The target is a bacterial SDR family NAD(P)-dependent oxidoreductase.

Target sequence: MKTFLSIGTGPGIGLATAKRFAHEGFHVIISGRNKEKQEAMREELAKDGFSVEAIILDASNLEAVRSTILEMSTQHEGVDVLHYNAAAMHQASIGSQNMDTFLPDLATNVGGALVAIQTLEPIMTKQGAGSILLTGGLFATDPNPEYLSLSIGKAAIRNLAYGLFKPFKQKNIHVATVTVAAFVEANSAASKNIADAFWGLHTSDPKEWEAEITYSEN

Starting nanobody, numbered sequentially along the chain: QVQLVESGGGSVQPGGSLRLSCVVSGYLSSNYIVGWFRQVPGKGLEWVSGILLSNGITYYADSVKGRFTISQDNAKNTVYLQMNSLKPEDTAMYYCAAVLPGYYGRDDASYWGKGTQVTVSS

Structure prediction before any mutation:
Amino acid sequence: MKTFLSIGTGPGIGLATAKRFAHEGFHVIISGRNKEKQEAMREELAKDGFSVEAIILDASNLEAVRSTILEMSTQHEGVDVLHYNAAAMHQASIGSQNMDTFLPDLATNVGGALVAIQTLEPIMTKQGAGSILLTGGLFATDPNPEYLSLSIGKAAIRNLAYGLFKPFKQKNIHVATVTVAAFVEANSAASKNIADAFWGLHTSDPKEWEAEITYSEN
Amino acid sequence: QVQLVESGGGSVQPGGSLRLSCVVSGYLSSNYIVGWFRQVPGKGLEWVSGILLSNGITYYADSVKGRFTISQDNAKNTVYLQMNSLKPEDTAMYYCAAVLPGYYGRDDASYWGKGTQVTVSS
């Protein structure tokens, strides 16, 4: 049974993507900071007969990201797919940015993704295959001045996908982002279509691999 | 400071039409989705429609597709919701909101209006 790990599993894209992989027979590990929300989503998936577990993980805690991935890899004999979906945001003008939240936001939006990829690289190299799938966003190329920690984060996610695409492809690891440029509501057609896009990135032939696809359904 | 001010609510019979307006004052970045949520008494807040200001792409809840049309007039800093073929279930307080692309719930709205009442009854 292949293993899918979601870091930052929310009720929209995160849950829809986890459900998509569960339908394909994956063991699904969801994670987030809120125990009650993660358990509720775990119960929803489990009632359909899926193999699922939930863990508590704060993606801004970089040591916890590393140790969680190592533990899950040990328990499940590897990790086949990572979905990095964690994001933090705080609305503020440039003059009112709060340093108590800005740097932790960057830890979630950038640092956690970097550490997750760094930890999985030797694991997936030993496995001979892997997929590292990153939730991107419109703000990567069209930043919002009231959401700079999120905008910088999405730009960094895009840079990770492009910068690592070729060297990871040489190791049979697909690093890619889905750039979300649309309104997405939980359990909506948009959330399901984005989940299908992540599945498509995982299942695509290596000769057709891409670093980025954009979702902008009207 | 950004403010969203709704107008155009009122009472109408089933099958009638109304046009809601949301006037945006202050600077609002064009990568916001501006649109409408509605609150039926005794029920939760429901998303209705939105438009991504930068490219004009429109979004609709399934319950209003084909009956409601969202549009923008950049010269007037106004977003319109044309509501046709109104039904009693469209009765609600309608709130203009500015939300982010990739939005997953109402807690992620950056700005809210105070609302305008729409009543559809015979």
């Amino acid at each position: 049974m292949k293993t899918f790990l979601s870091i930052g599993t929310g009720p929209g894209i995160g849950l829809a993507t986890a459900k998509r992989f569960a339908h394909e027979g994956f063991h699904v590990i969801i994670s987030g900071r809120n125990k009650e929300k993660q358990e509720a989503m775990r119960e929803e998936l489990a009632k359909d007969g899926f193999s699922v577990e939930a863990i508590i993980l704060d993606a801004s805690n970089l040591e916890a990201v590393r140790s969680t991935i190592l533990e899950m890899s040990t328990q499940h004999e590897g990790v086949d797919v990572l979905h990095y979906n964690a994001a933090a945001m705080h609305q503020a003008s440039i003059g009112s940015q709060n340093m108590d939240t800005f740097l932790p936001d960057l830890a979630t939006n950038v640092g956690g993704a970097l550490v997750a990829i760094q930890t999985l690289e030797p694991i997936m190299t030993k496995q001979g295959a892997g997929s590292i799938l990153l939730t991107g966003g419109l703000f990567a190329t069209d930043p919002n001045p009231e959401y700079l920690s999120l905008s910088i984060g999405k730009a960094a996610i895009r840079n990770l996908a492009y910068g690592l695409f070729k060297p990871f492809k040489q190791k049979n690891i697909h690093v890619a982002t889905v750039t979300v440029a649309a309104f997405v509501e939980a359990n909506s057609a948009a959330s399901k279509n984005i989940a299908d896009a992540f599945w498509g990135l995982h299942t695509s032939d290596p000769k057709e691999w891409e670093a980025e696809i954009t979702y902008s359904e009207n | 400071q950004v403010q969203l001010v709704e107008s155009g609510g009122g009472s109408v019979q089933p099958g009638g039409s109304l046009r809601l307006s949301c006037v945006v004052s202050g600077y609002l970045s064009s990568n916001y989705i501006v649109g409408w949520f509605r609150q039926v008494p005794g029920k939760g807040l429901e998303w209705v429609s939105g438009i991504l200001l930068s490219n004009g792409i429109t979004y609709y809840a399934d319950s209003v597709k084909g009956r409601f049309t969202i549009s923008q007039d950049n010269a007037k800093n106004t977003v319109y919701l044309q509501m046709n073929s109104l039904k009693p279930e469209d009765t609600a307080m309608y709130y203009c909101a500015a939300v982010l692309p990739g939005y997953y719930g109402r807690d992620d709205a950056s700005y809210w209006g105070k609302g305008t009442q729409v009543t559809v009854s015979s």

All structures and effects on binding described here are computed rather than measured, and they may be mistaken.

Y104D gives a large predicted loss. In the starting design, CDR3 Tyr104 rests against the target's Val184. With aspartate there, the model finds no reliable binding arrangement, so the cause is unclear. The starting design remains the parent sequence.

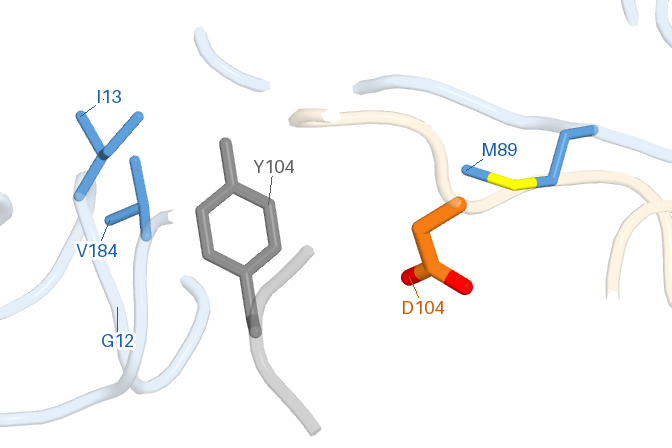
Y104D laid onto the earlier pose near target Gly12, Ile13, Met89 and Val184, with the old side chain gray, the new one orange and target residues blue. Here and below, any dashes link polar atoms that lie close in one sampled model; the description keeps to bonds found in a majority of the models.

T58I+Y59M+L100I+Y111E also brings a large predicted loss. In CDR2, Ile58 makes no lasting contact, and Met59 keeps target Phe183 but trades Ala182 and Asn218 for Glu217. In CDR3, Ile100 retains leucine's partners, target Phe139 and Tyr147. Glu111 still hydrogen-bonds to target Gln91 but loses tyrosine's bond and packing with Glu146. Repulsion between the glutamates may contribute, although no mutation is isolated.

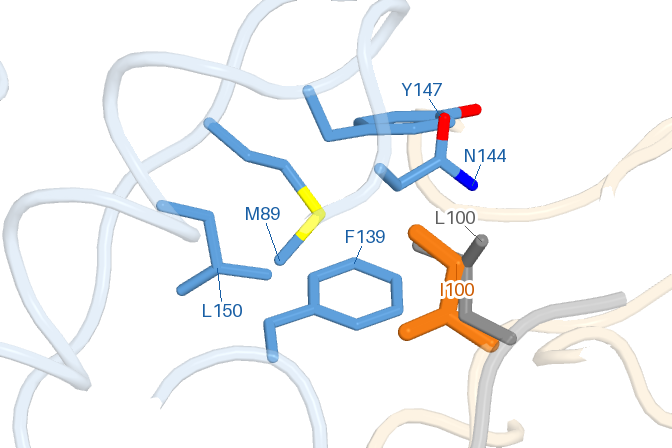
L100I beside target Met89, Phe139, Tyr147 and Leu150.

With Y32V+L100D+P101E+Y111H, the predicted loss is again large, and no dependable complex emerges. The parent's Leu100 and Pro101 both lie against target Phe139, a poor neighbor for carboxylates. Binder Tyr32, in CDR1, and Tyr111 both hydrogen-bond to target Glu146, so the variant probably disturbs polar and nonpolar contacts together.

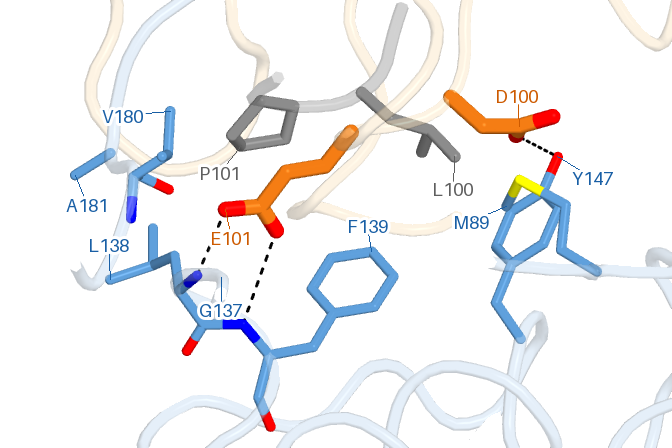
P101E and L100D near target Leu138, Phe139, Tyr147 and Ala181.

S29Q+Y59F+Y104D+D108Y yields a predicted gain and becomes the parent sequence. Asp104 leaves the tyrosine's site at target Val184 and hydrogen-bonds to Asn85 and the backbone of Gly10, Gly12, Ile13 and Gly14. This glycine-rich stretch runs into a helix, where exposed backbone amides would suit a carboxylate. Binder Gln29 packs against target Asn144 and Pro145, which serine only grazed, and Tyr108 reaches target Met89, whereas aspartate had no regular partner. Binder Phe59 keeps Ala182 while exchanging Phe183 and Asn218 for Glu217. Since Y104D alone is a large predicted loss, its fit seems to depend on the accompanying mutations.

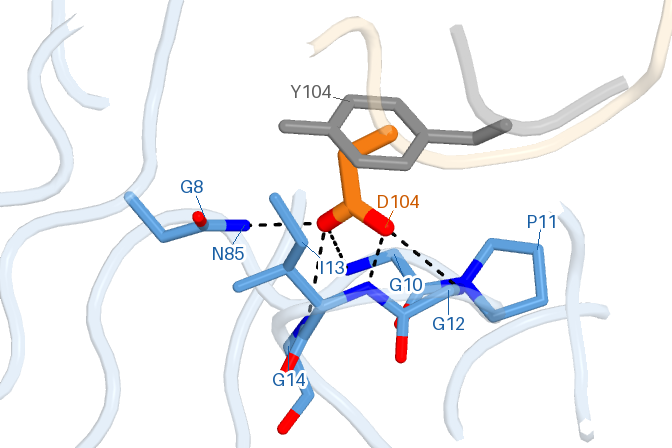
Y104D near target Gly10, Gly12, Ile13, Gly14 and Asn85, with the old binder laid onto the new pose.

L100R+D104M produces a large predicted loss, and the binder cannot be placed with confidence. Arginine introduces charge where leucine meets target Phe139 and Tyr147, while methionine cannot reproduce aspartate's hydrogen bonds to the glycine-rich stretch. Either could be responsible.

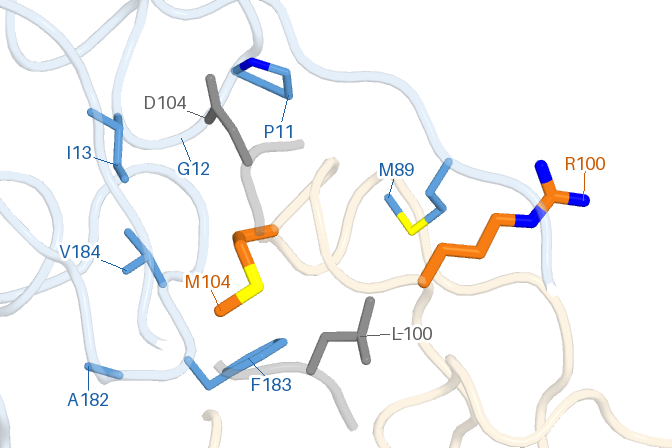
D104M and L100R near target Gly12, Ile13, Met89 and Phe183.

A large predicted loss follows S54N+L100F+S110K+Y111L, which likewise has no reliable docked structure. Binder Ser54 only brushes target Asp142, but the other positions are well engaged. Phe100 adds bulk beside target Phe139, Lys110 replaces the short serine bonded to Tyr147, and Leu111 cannot hydrogen-bond to Gln91 or Glu146 through its side chain.

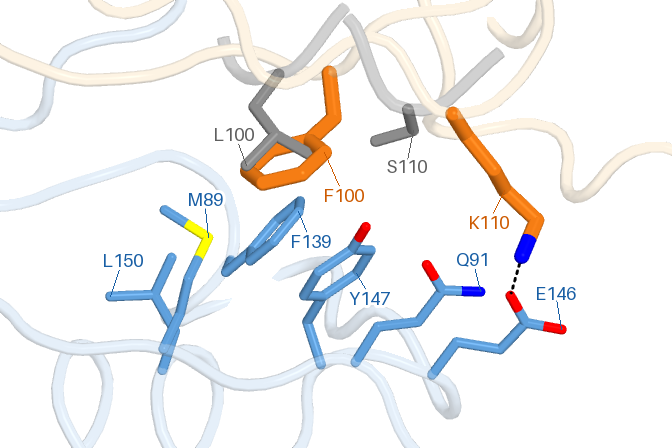
L100F and S110K near target Gln91, Phe139, Glu146 and Tyr147.

For Q29G+N31F+F59P+G105D, the outcome is a large predicted loss, with the binding geometry unresolved. The parent's Asn31 hydrogen-bonds to target Asn144 and the backbone of Asp142 and Pro143, a role ill suited to phenylalanine. Gly29 lacks the side chain that meets target Pro145, while Pro59 and Asp105 may strain the binder's backbone.

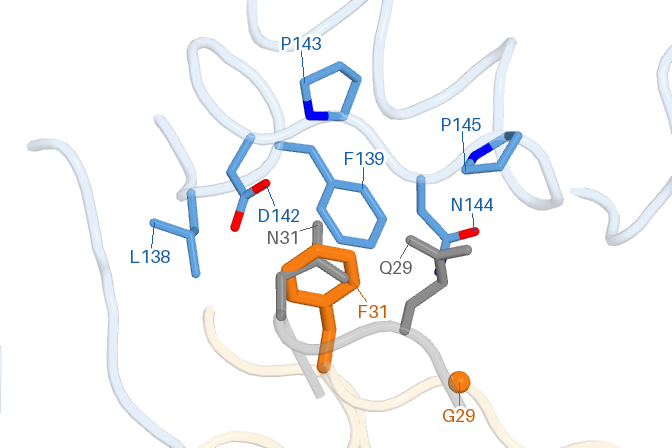
N31F and Q29G beside target Phe139, Asp142, Pro143, Asn144 and Pro145.

N31R+L100V+P101I+Y111W leads to a large predicted loss and no trustworthy pose. Arginine is polar but much longer than the binder's Asn31, and tryptophan lacks Tyr111's hydroxyl. Val100 and Ile101 remain nonpolar, yet alter the shape presented to target Leu138, Phe139 and Ala181. Fit may matter here as much as chemical class.

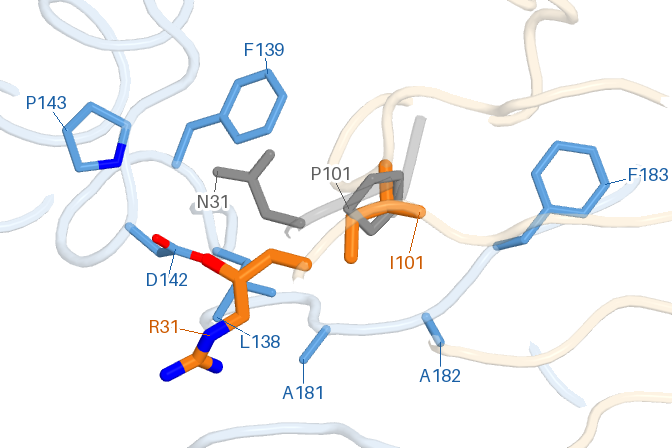
N31R and P101I near target Leu138, Phe139, Asp142 and Ala181.

F59Y+D104Y+G105S+R106Y leaves predicted binding essentially unchanged and is not carried forward. Tyr104 gives up the glycine-rich stretch and lies against target Phe183 and Glu185. Binder Tyr59 regains Phe183 and Asn218 and hydrogen-bonds to the backbone of target Ser216, while Ser105 and Tyr106 find no consistent partners. The new contacts may offset those lost, so Asp104 is not the only workable option.

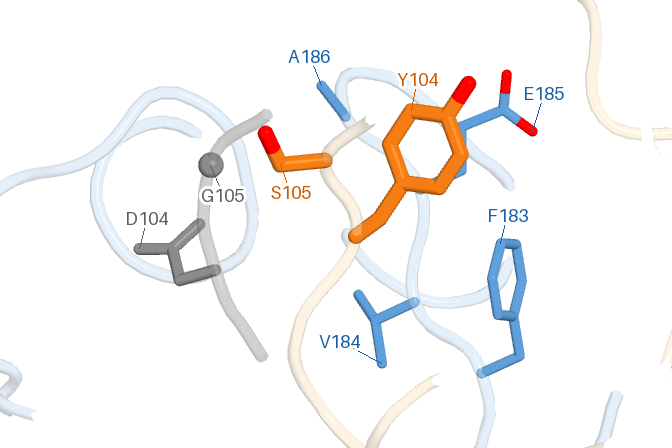
D104Y and G105S near target Phe183, Val184, Glu185 and Ala186, with the old binder laid onto the new pose.

R106K makes no appreciable predicted difference, and the parent sequence stands. CDR3 Arg106 only skims target Pro11, and lysine keeps the charge without a stable contact. Nearby, binder Asp104 loses its bonds to target Gly10 and Gly12 but gains a backbone bond to Val184.

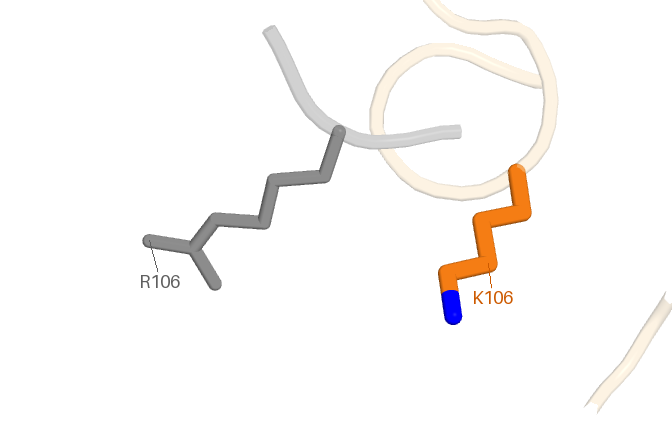
R106K with the old binder laid onto the new pose and no target residue close enough to draw.

Q29V+Y108W results in a predicted loss. Val29 still touches target Pro145 but no longer reaches Asn144, and binder Asn31 loses its hydrogen bond to that same asparagine. Trp108 sits against target Phe183 instead of Met89. A weaker CDR1 hold is plausible, but the mutations' effects cannot be separated.

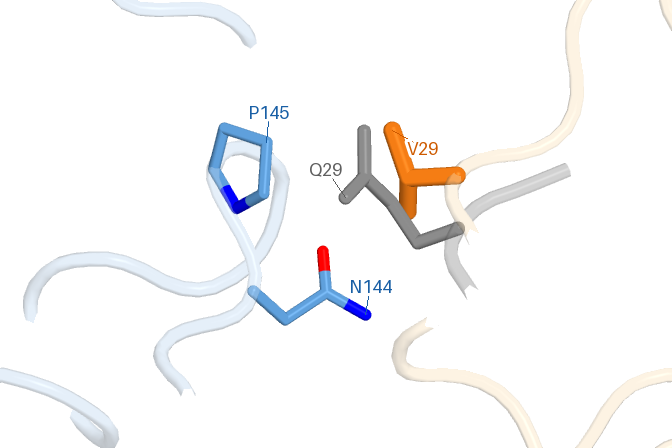
Q29V beside target Asn144 and Pro145.

I33L+Y103F+G105A+Y111L is also a predicted loss. Leu33 preserves contact with target Ala182 and Phe183, and Ala105 has no steady partner. Phe103 gains packing against target Ala87, Met89 and Leu150, and binder Arg106 forms a salt bridge with Glu185. However, Leu111 abandons target Gln91 and Glu146, and binder Asp104 loses Gly10 and Gly12. The added contacts apparently do not compensate.

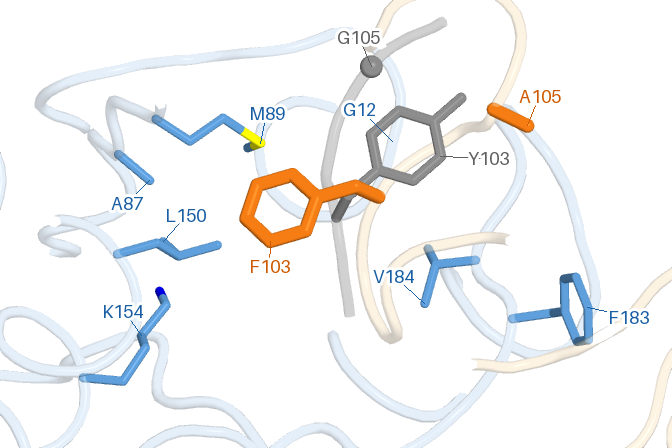
Y103F and G105A near target Ala87, Met89, Leu150 and Val184.

A predicted gain comes with I57T+Y103V, which becomes the parent sequence. CDR3 Val103 packs against target Met89, whereas tyrosine only grazed Val184, and binder Pro101 gains contact with Ala182. In CDR2, Thr57 lies more loosely by target Glu217 than isoleucine did. A compact nonpolar residue may help CDR3 settle, though threonine could share the credit.

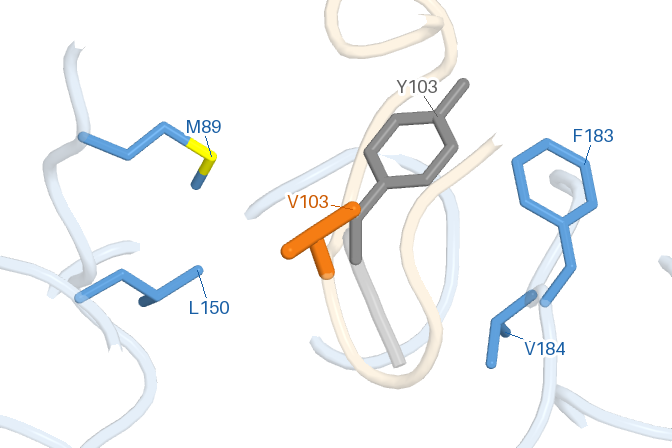
Y103V near target Met89, Leu150, Phe183 and Val184.

S30A is predicted to be neutral and is not kept. Neither serine nor alanine at this CDR1 position makes sustained contact with the target, consistent with a dispensable hydroxyl.

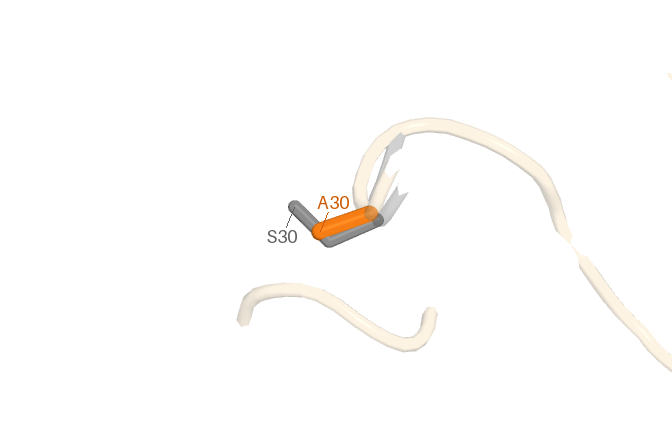
S30A, with no target residue close enough to draw.

G105L causes a predicted loss. Leucine reaches target Met89, while glycine only brushed Val184, so the contacts alone do not explain the result. A bulky side chain beside binder Asp104 may restrict the loop, although serine was tolerated here alongside Tyr104.

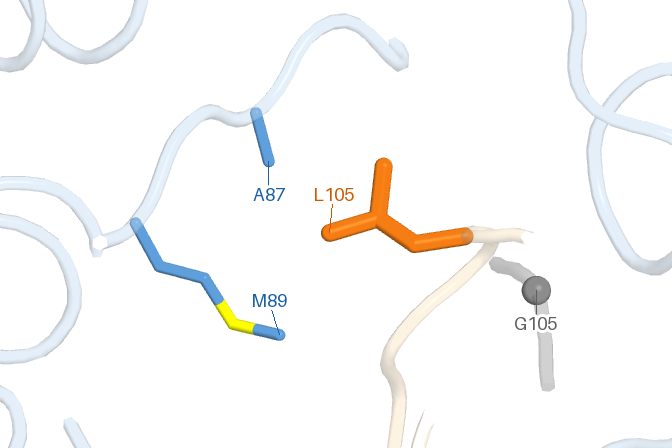
G105L beside target Ala87 and Met89.

R106Q delivers a predicted gain and joins the parent sequence. Arginine lightly touches target Phe183, and glutamine has no persistent partner, so no new contact accounts for the gain. Removing positive charge may help, since lysine made no difference in an earlier background.

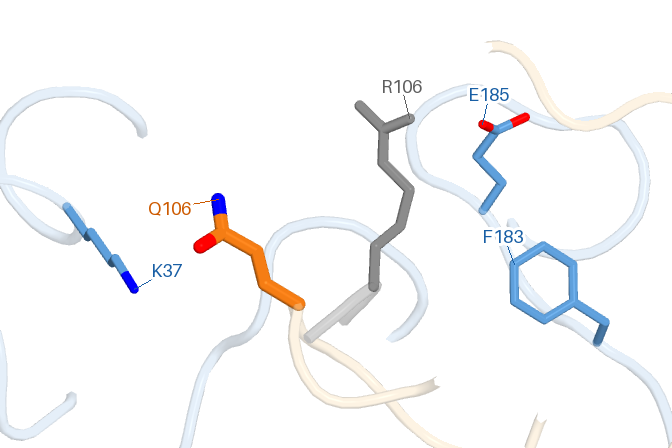
R106Q near target Lys37, Phe183 and Glu185.

V103F registers a predicted loss, and valine stays. Both side chains pack against target Met89, so the ring adds bulk without adding a partner. Together with the earlier tyrosine and phenylalanine designs, this suggests that a smaller residue fits better.

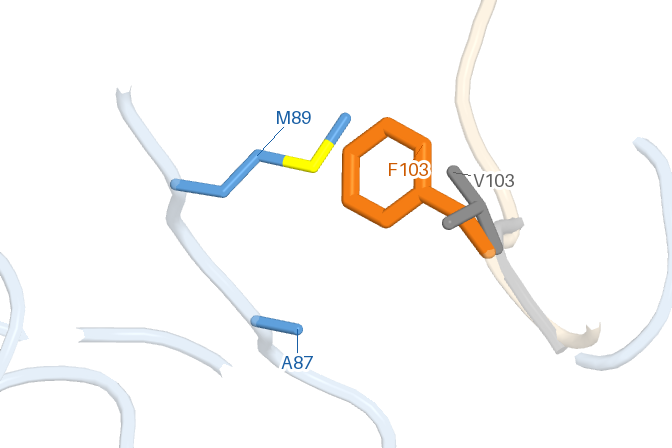
V103F beside target Ala87 and Met89.

The best design carries S29Q+I57T+Y59F+Y103V+Y104D+R106Q+D108Y and shows a large predicted gain over the start, with a confidently modelled interface.

Final sequence: QVQLVESGGGSVQPGGSLRLSCVVSGYLQSNYIVGWFRQVPGKGLEWVSGILLSNGTTFYADSVKGRFTISQDNAKNTVYLQMNSLKPEDTAMYYCAAVLPGVDGQDYASYWGKGTQVTVSS

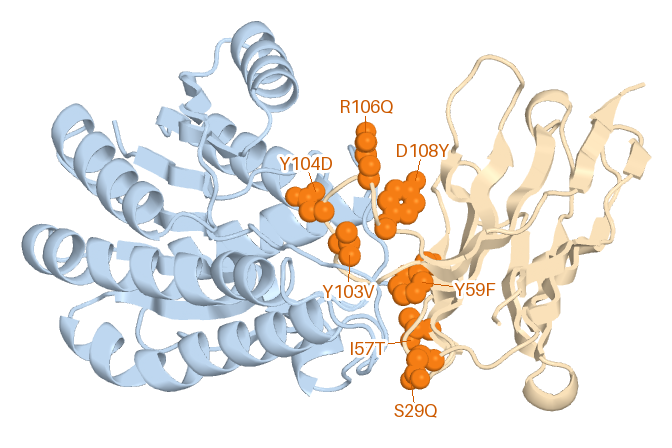
The whole final complex, with the target pale blue, the binder pale orange and side chains that differ from the start as orange spheres.

The predictions favor a nonpolar center with well-placed hydrogen bonds around it. Binder Leu100 and Pro101 cover target Phe139 and its surroundings. Ile33, Phe37, Trp47, Val99 and now Tyr108 surround target Phe183, while Gly102 bonds backbone to backbone with Ala182. Along the target loop from Asp142 to Tyr147, the models favor binder Gln29 for packing, a short amide at 31, and hydroxyl-bearing Tyr32, Ser110 and Tyr111, the last also reaching target Gln91. Every variant altering binder position 31, 32, 100, 101, 110 or 111 is a predicted loss, although none of these is tested alone.

In CDR3, the predictions favor compact Val103 against target Met89, Asp104 at the glycine-rich stretch, glycine at 105 and neutral glutamine at 106. Asp104 is best kept with the mutations that accompanied its predicted gain. The predictions argue against charge beside target Phe139, the loss of hydrogen-bonding groups facing Asn144 and Glu146, and extra bulk at binder positions 103 and 105, even when it touches the target.